A tyrosine near the end of a helix, flanked by an arginine and a glutamine, lay at the centre of the site examined here on an acyl carrier protein from Paenibacillus. The binder was a nanobody (VHH) of 120 residues. Every structure and every statement about binding below came from computational prediction, not from measurement.

Target sequence: MSEQLKSQLHTLVGEIIEVDDFASDAHLSEELSIDSMMLIEIVARIEQRYQVKVAEELLPQMTSVDAIYSVVSGLLSGESEAAAGASE

Starting nanobody: EVQLAESGGGLVEPGGSLRLSCAASGRDFVIIGMGWGRQAPGKQRELVATITSGGTIDYVDSVKGRFTISRDNAKNTVYLQMNSLKPEDTAVYYCNAKIVSDGLDPVDSWGQGTQVTVSS

The two are predicted to dock like this:
């Protein structure tokens, strides 16, 4: 599951920024020159595809595919039963 | 690509309880949600309970307060605890998984179903 998610996110990001080959740890704004509008587009596509809500407070953390994977993996975490029951 | 195995159905008296289980297996997909639907004789299948991977739970009104959906992350398994069962709950219950394959929008996948019968 985790390898598939990271692969899917790498593909999704690459399609939006129109770069075929880049490292998953490459800094999107500093190394790949993306702007805030492209980041917003990436987030919107992620929210649509994975049906999650990415809070604005998380955007500064989403600086590479690796970082995006960490954020999205957390949103999709399988801790929903524990969270629903424990965090009341 | 995804395989869903339901269990736990059966015959129960009104007011009784059953616990359904569904295990997901396979590769090359991401699961973003799981749930349960049911199809009564002569009716269309309807979703009755869903739980997203992020933890959002939703029920149809007719089962609220009686059914509880949960997940076991270690086993990639979803459960439906059904209490206070009524004859109207009689149906085939189907496991549902919402999955994402690379480059594609999410789609629903469905299991083979398990019969639940509530005798009046």
């Amino acid at each position: 599951m985790s390898e598939q998610l990271k692969s899917q996110l790498h593909t999704l990001v690459g399609e939006i920024i129109e770069v075929d080959d880049f490292a998953s740890d490459a800094h999107l704004s500093e190394e790949l020159s993306i702007d805030s509008m492209m980041l917003i587009e990436i987030v919107a596509r992620i929210e649509q595809r994975y049906q999650v809500k990415v809070a604005e407070e998380l955007l500064p953390q989403m600086t590479s595919v690796d970082a995006i994977y960490s954020v999205v993996s957390g949103l999709l975490s399988g801790e929903s039963e524990a969270a629903a029951g424990a965090s009341e | 690509e995804v395989q869903l195995a339901e269990s736990g159905g059966g015959l129960v008296e009104p007011g009784g309880s059953l616990r359904l289980s569904c295990a997901a297996s396979g590769r090359d997909f991401v699961i973003i949600g799981m749930g349960w639907g049911r199809q009564a004789p002569g009716k269309q299948r309807e979703l009755v309970a869903t739980i997203t991977s992020g933890g959002t739970i939703d029920y149809v009104d007719s089962v609220k307060g009686r059914f509880t959906i949960s997940r076991d992350n270690a086993k990639n398994t979803v459960y439906l605890q059904m209490n206070s069962l009524k004859p109207e709950d009689t149906a085939v219950y189907y496991c549902n998984a919402k999955i994402v394959s690379d480059g594609l929008d999410p789609v629903d996948s469905w299991g083979q179903g398990t019969q639940v019968t509530v005798s009046s």

Residues were numbered sequentially along each chain, without an antibody numbering scheme. In the starting model, three binder side chains surrounded the target's Y50. From CDR1, V30 also lay against target Q4 and L5, and I32 against Q51 and L76. From CDR3, V100 also met target R49 and hydrogen-bonded through its backbone to Q8. Around them, binder S53 rested on target L76, K98 on Q51, D102 on Q8 and P106 on R49. This design served as the initial lead, and each candidate was made from, and compared with, the current lead.

I32R was predicted to impair binding severely. The binder's isoleucine had rested against target Y50, Q51 and L76, whereas the arginine variant could not be placed reliably on the target. A long, charged side chain was probably a poor match for a spot lined by an aromatic ring and a leucine.

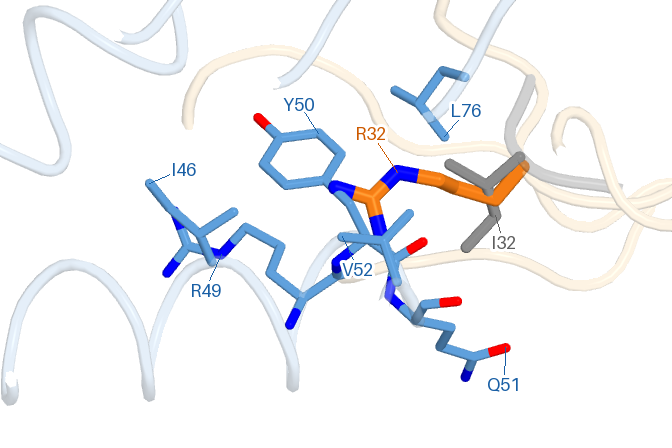
I32R laid onto the earlier design's pose near target Y50, Q51 and L76, with the old side chain gray, the new one orange and target residues blue. The close-ups each come from a single predicted structure, whose polar contacts are dashed; some don't hold up in repeat predictions, and the text doesn't count them.

F29P/G103S scored about level with the current lead and was not kept. Binder F29 had grazed target Q4 and G103 had grazed R49, and neither replacement made a lasting contact. The pose shifted, and binder D28 gained hydrogen bonds to target S2 and the backbone of E3, while binder K98, D102 and P106 lost their packing. Gains in CDR1 may have been cancelled by losses in CDR3.

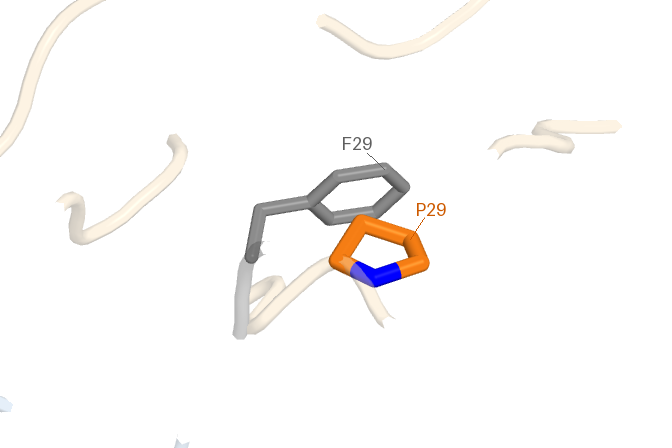
F29P with the old binder laid onto the new pose, where no target residue is close enough to be drawn.

S53F/S101D/L104S/P106Q was expected to be a stronger binder and became the current lead. Binder F53 kept the contact with target L76, now with a larger nonpolar surface. D101 formed a backbone hydrogen bond to target Q8, which the serine had only brushed, while position 104 stayed at the fringe of target R49. Q106 traded the proline's packing on R49 for hydrogen bonds to target Q51 and the backbone of Q48 and R49, as suits an amide beside a helix end.

The pose also moved, bringing the binder's framework residue R71 against target S77 and into a hydrogen bond with the L76 backbone. Binder K98 and D102 lost their packing on Q51 and Q8. No single mutation could be credited with the gain.

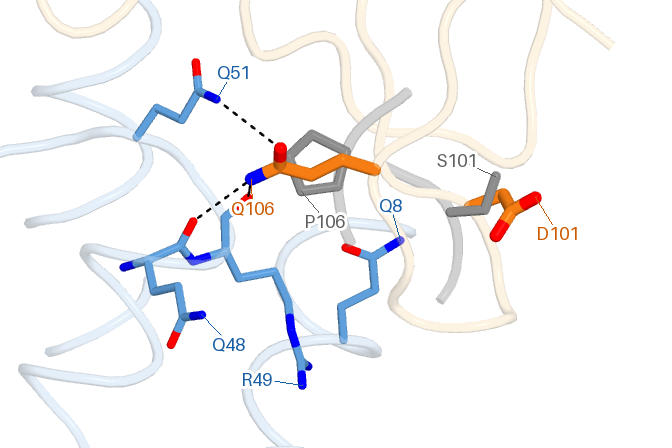
P106Q and S101D with target Q8, Q48, R49 and Q51.

For D28Y/F29I, the predicted effect was negative. Both CDR1 positions only skimmed target Q4 before and after, with I29 also skimming M1. These contacts did not explain the decline.

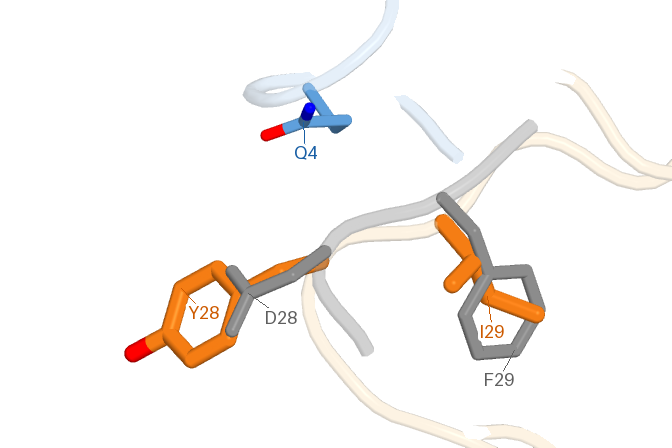
F29I and D28Y with target Q4.

I32Q/F53Y/K98H/D102T was expected to be a much weaker binder. No dependable pose remained. In the lead, binder I32 had lain against target Y50 and Q51, F53 against L76, and K98 faintly against Q51, while D102 had hydrogen-bonded to Q4. Added polarity at the two hydrophobic positions was a plausible cause, though the mutations could not be separated here.

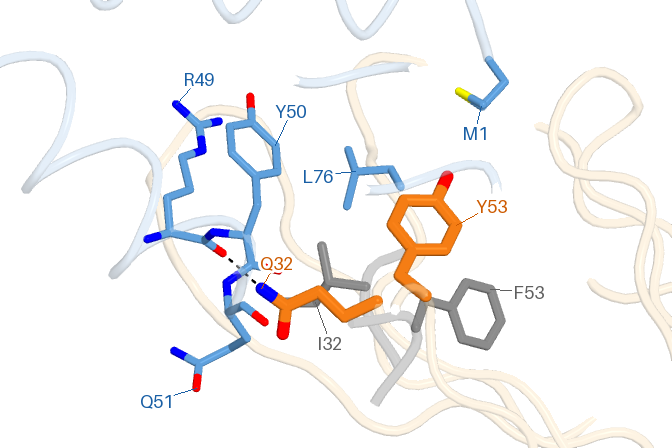
I32Q and F53Y with target R49, Y50, Q51 and L76.

D101Y/S104W scored far below the current lead. Binder position 101 lost its backbone hydrogen bond to target Q8, and W104 reached R49 no better than the serine had. Because that bond came from the main chain, its loss suggested that the bulky rings had altered how CDR3 lay, without adding useful packing.

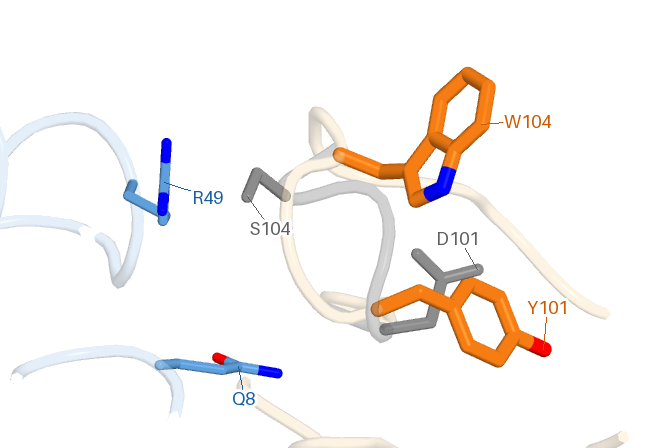
D101Y and S104W with target Q8 and R49.

T56I/D102E was predicted to improve binding, and both mutations were carried forward. Binder position 56 in CDR2 made no persistent target contact as either threonine or isoleucine. E102 only grazed target Q4, to which the aspartate had hydrogen-bonded, and binder Q106 lost its hold on target Q51. The contacts therefore offered no explanation for the gain.

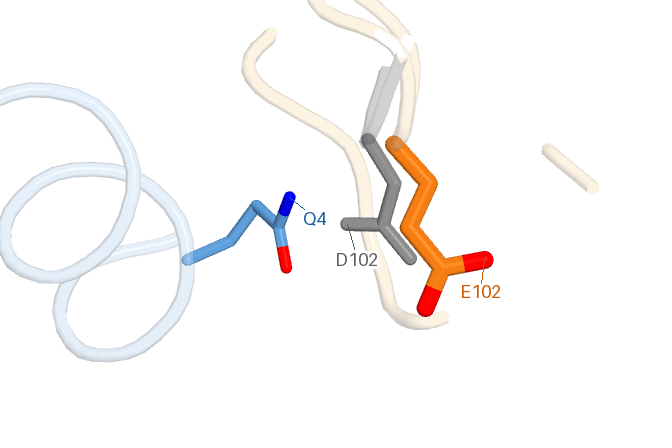
D102E with target Q4.

G54L/Q106L was expected to hurt considerably. The model no longer settled on a pose. Binder G54 had sat just off target Q51, V52 and L75, where a leucine may have lacked room. L106, for its part, had no amide with which to repeat the glutamine's hydrogen bonds to the backbone of target Q48 and R49. Either change could have been responsible.

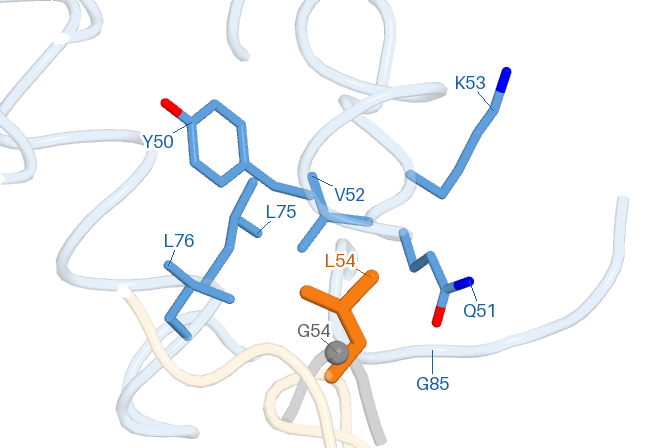
G54L laid onto the earlier design's pose near target Q51, V52, L75 and L76.

F29P, this time alone, scored above the current lead and replaced it. The proline, like the phenylalanine, hardly met the target, brushing only Q4. The change appeared next door, where binder D28 now lay against target S2 and hydrogen-bonded to it and to the backbone of E3, as it had in F29P/G103S. Proline restricts the backbone and probably held the aspartate toward the start of the target's first helix, where free amide groups suit a carboxylate. The earlier neutral result may have reflected G103S or the different background.

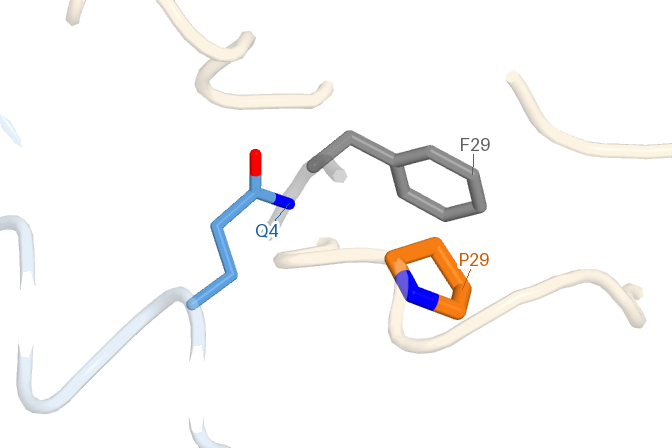
F29P with target Q4.

The predicted effect of D28E/I32T/V100I/E102R was strongly negative. The variant had no credible placement on the target. It lengthened the binder aspartate that bonded to target S2, E3 and Q4, reshaped both I32 and V100 beside target Y50, and reversed a charge near Q4. Any of these might have unseated the binder.

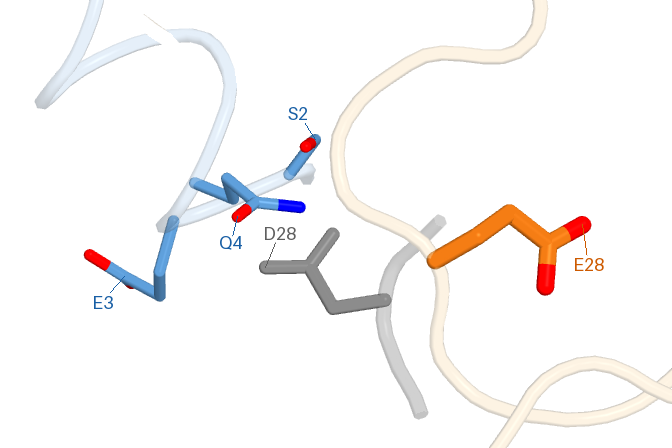
D28E laid onto the earlier design's pose with target S2, E3 and Q4.

D28N/S104L was predicted to weaken binding greatly. Binder S104 had rested on target R49, whereas L104 lay against Q8 and L12 and formed a backbone hydrogen bond to R49. Binder V30 also gained contact with Q8. N28, however, lost the aspartate's hydrogen bonds and merely skimmed target M1 and Q4. The added packing seemingly could not offset the loss of the carboxylate at the helix start, although a cost from the leucine was not excluded.

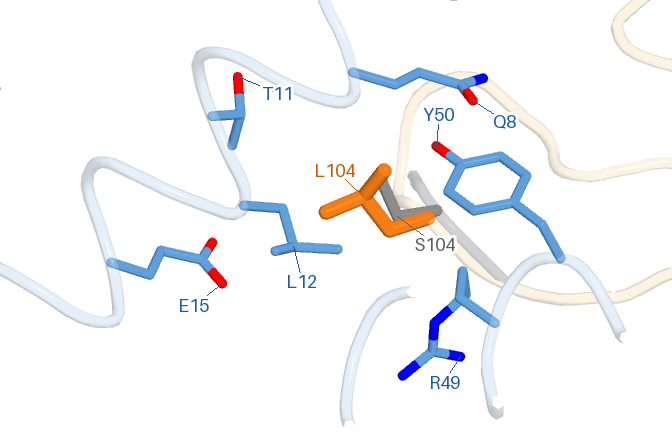
S104L with target Q8, L12 and R49.

K98P/V100F was expected to bind far more weakly. No convincing complex emerged. Binder K98 had been only marginally in touch with target Q51, but V100 had fitted among Q8, R49 and Y50 while bonding to Q8 through its backbone. Phenylalanine may have been too large for that space, and proline may have bent the base of CDR3.

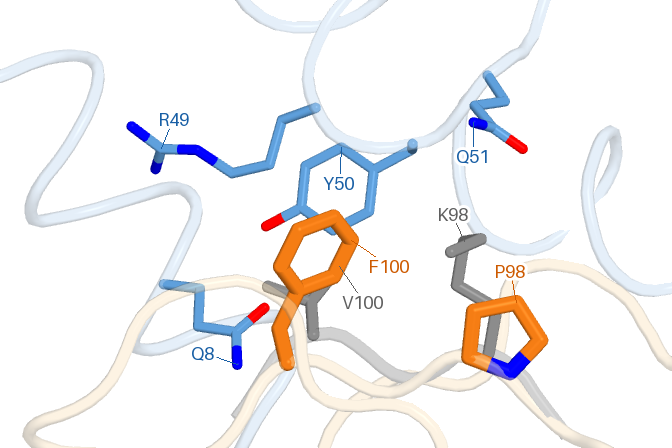
V100F and K98P laid onto the earlier design's pose with target Q8, R49, Y50 and Q51.

F53Y on its own was expected to hurt. The binder's ring lay against target L76 in both versions, so the contacts showed no clear cause. One reading was that the added hydroxyl found no partner beside the leucine. The decline was milder than for I32Q/F53Y/K98H/D102T, hinting that the other mutations had contributed there.

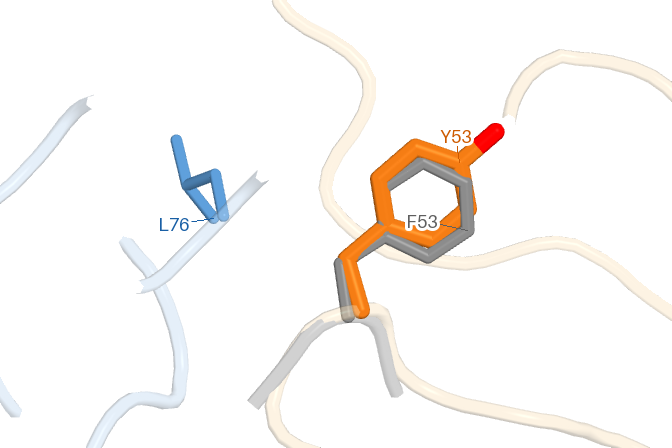
F53Y with target L76.

D28S/V100S scored well below the current lead, by a large margin. Its position on the target was left uncertain. At binder position 28, serine lacked the charge and reach of the aspartate that had bonded to target S2, E3 and Q4. At position 100, it offered little nonpolar surface to Q8, R49 and Y50. Both anchors were probably weakened together.

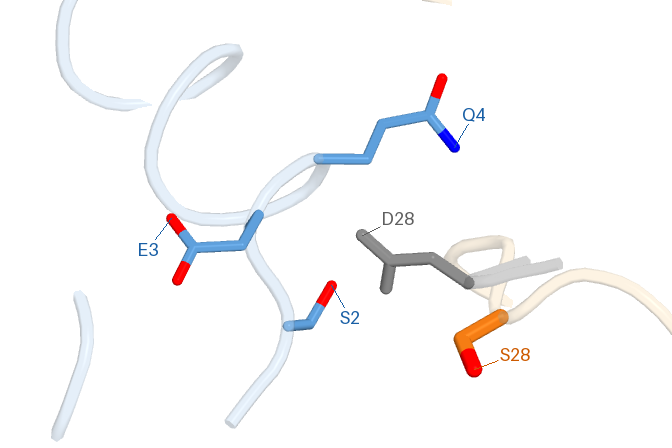
D28S laid onto the earlier design's pose with target S2, E3 and Q4.

For I32L/V100T, the predicted effect was large and negative. Although both mutations roughly preserved size, no reliable binding mode was found. Leucine moved the branch point of the binder side chain that had met target Y50, Q51 and L76, and threonine put a hydroxyl in place of a methyl beside Q8, R49 and Y50. The surface around Y50 appeared sensitive to shape, polarity or both.

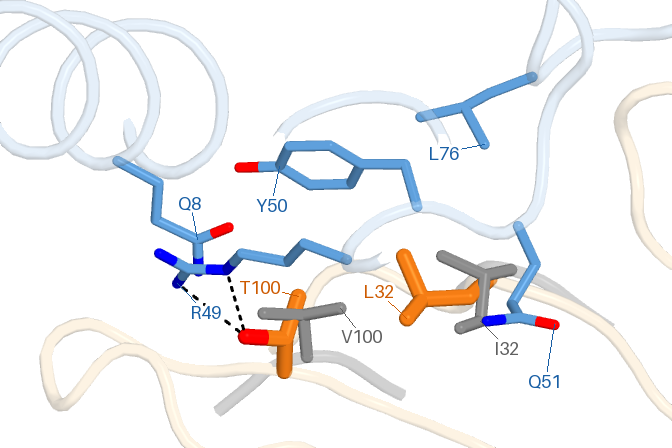
V100T and I32L with target Q8, R49, Y50, Q51 and L76.

D28N/V100I/E102Q/S104N was expected to be a far weaker binder. Binder I100 kept the valine's contacts with target Q8, R49 and Y50, and Q102 remained at the edge of Q4. N28 exchanged the aspartate's network for a hydrogen bond to the target M1 backbone, N104 loosened from R49, and binder D101 lost its bond to Q8. The losses thus lay around position 100 and in CDR1, where asparagine again failed to stand in for aspartate.

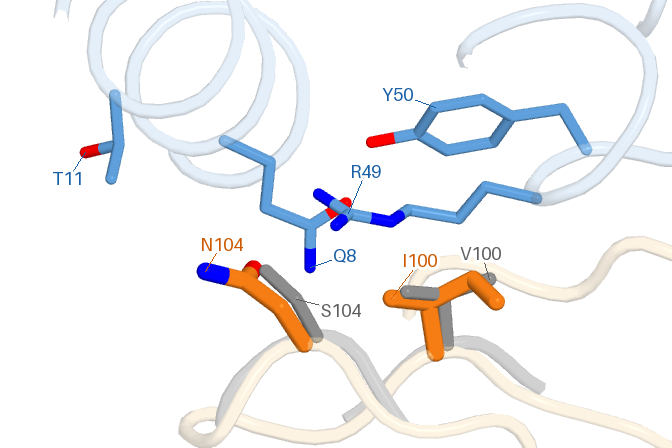
V100I and S104N with target Q8, T11, R49 and Y50.

D28L/D101F was predicted to impair binding sharply. Binder L28, with no polar side-chain atoms, lost the bonds to target S2, E3 and Q4. F101 lost the backbone bond to target Q8, as Y101 had, and binder V100 no longer packed against that glutamine. Binder E102 gained a hydrogen bond to target S7 and contact with Q8, which apparently did not compensate.

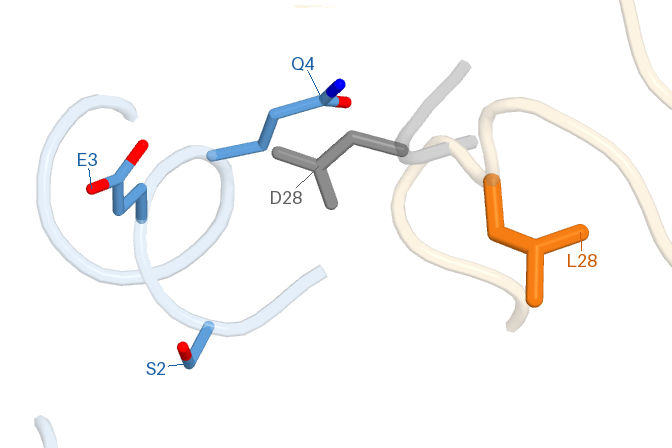
D28L with target S2, E3 and Q4.

V30T/G54T fell far below the current lead in predicted binding. The variant could not be positioned with any certainty. Binder V30 had nestled against target Q4, L5 and Y50, a largely nonpolar spot where a hydroxyl would probably be costly to bury. T54, like L54 before it, added bulk near target Q51, V52 and L75. Neither mutation was tested alone.

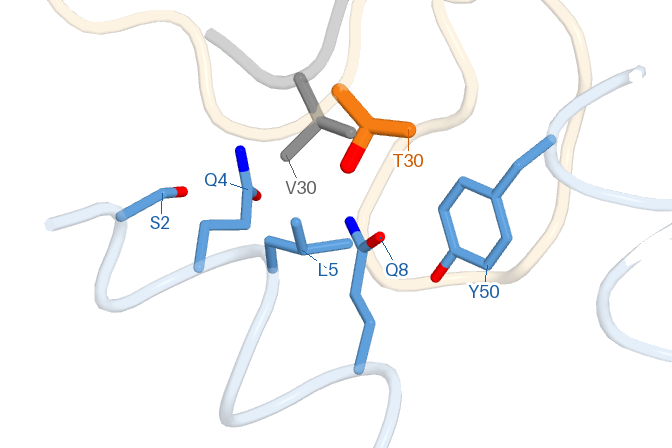
V30T laid onto the earlier design's pose with target Q4, L5 and Y50.

P29F/D101G was expected to hurt substantially. With phenylalanine restored and skimming target M1 and Q4, binder D28 lost its contacts with S2 and the E3 backbone, supporting the idea that proline positioned it. G101 kept the backbone bond to target Q8, and binder Q106 regained a bond to Q51. The drop exceeded the earlier gain from F29P, so the glycine may have added a cost, perhaps by making CDR3 more flexible.

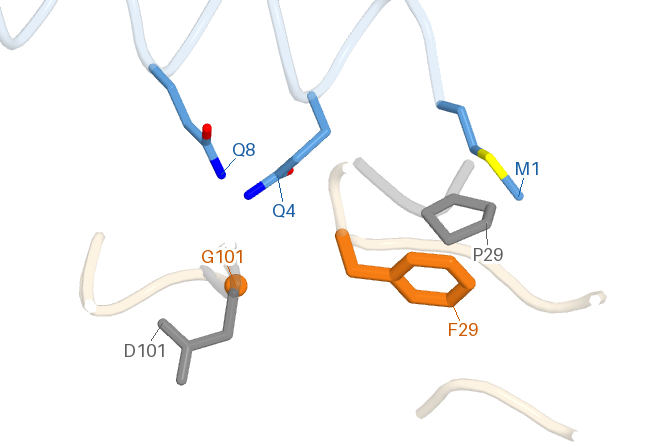
D101G and P29F with target M1, Q4 and Q8.

The best design overall was the lead established by F29P alone, which carried F29P/S53F/T56I/S101D/D102E/L104S/P106Q relative to the start. It was predicted to bind far better than the starting nanobody, and its interface was modelled with confidence.

Final nanobody: EVQLAESGGGLVEPGGSLRLSCAASGRDPVIIGMGWGRQAPGKQRELVATITFGGIIDYVDSVKGRFTISRDNAKNTVYLQMNSLKPEDTAVYYCNAKIVDEGSDQVDSWGQGTQVTVSS

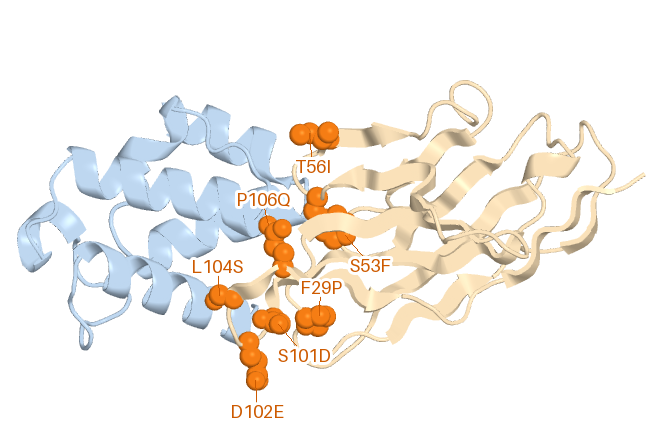
The final complex, with the target pale blue, the binder pale orange and the side chains that differ from the start as orange spheres.

The predictions favored a compact hydrophobic core around target Y50, supplied by binder V30, I32 and V100, with F53 beside it on target L76. Polar anchors ringed this core. Binder D28, apparently positioned by P29, engaged the helix start at target S2, E3 and Q4. The backbones of binder V100 and D101 bonded to target Q8, and S104 rested on R49. The amide of binder Q106 met the backbone of target Q48 and R49, and R71 met that of L76.

The predictions disfavored arginine at binder position 32 and tyrosine at 53, each tested alone. The remaining cautions came from combined mutations and were less certain: polar or reshaped side chains at binder positions 30, 32 and 100, replacement of D28 even by asparagine or glutamate, aromatic rings at 101, added bulk at 54, and loss of the amide at 106. Overall, the modelled target preferred closely fitted nonpolar side chains at the centre of the site and well-positioned hydrogen-bonding groups at its helix ends.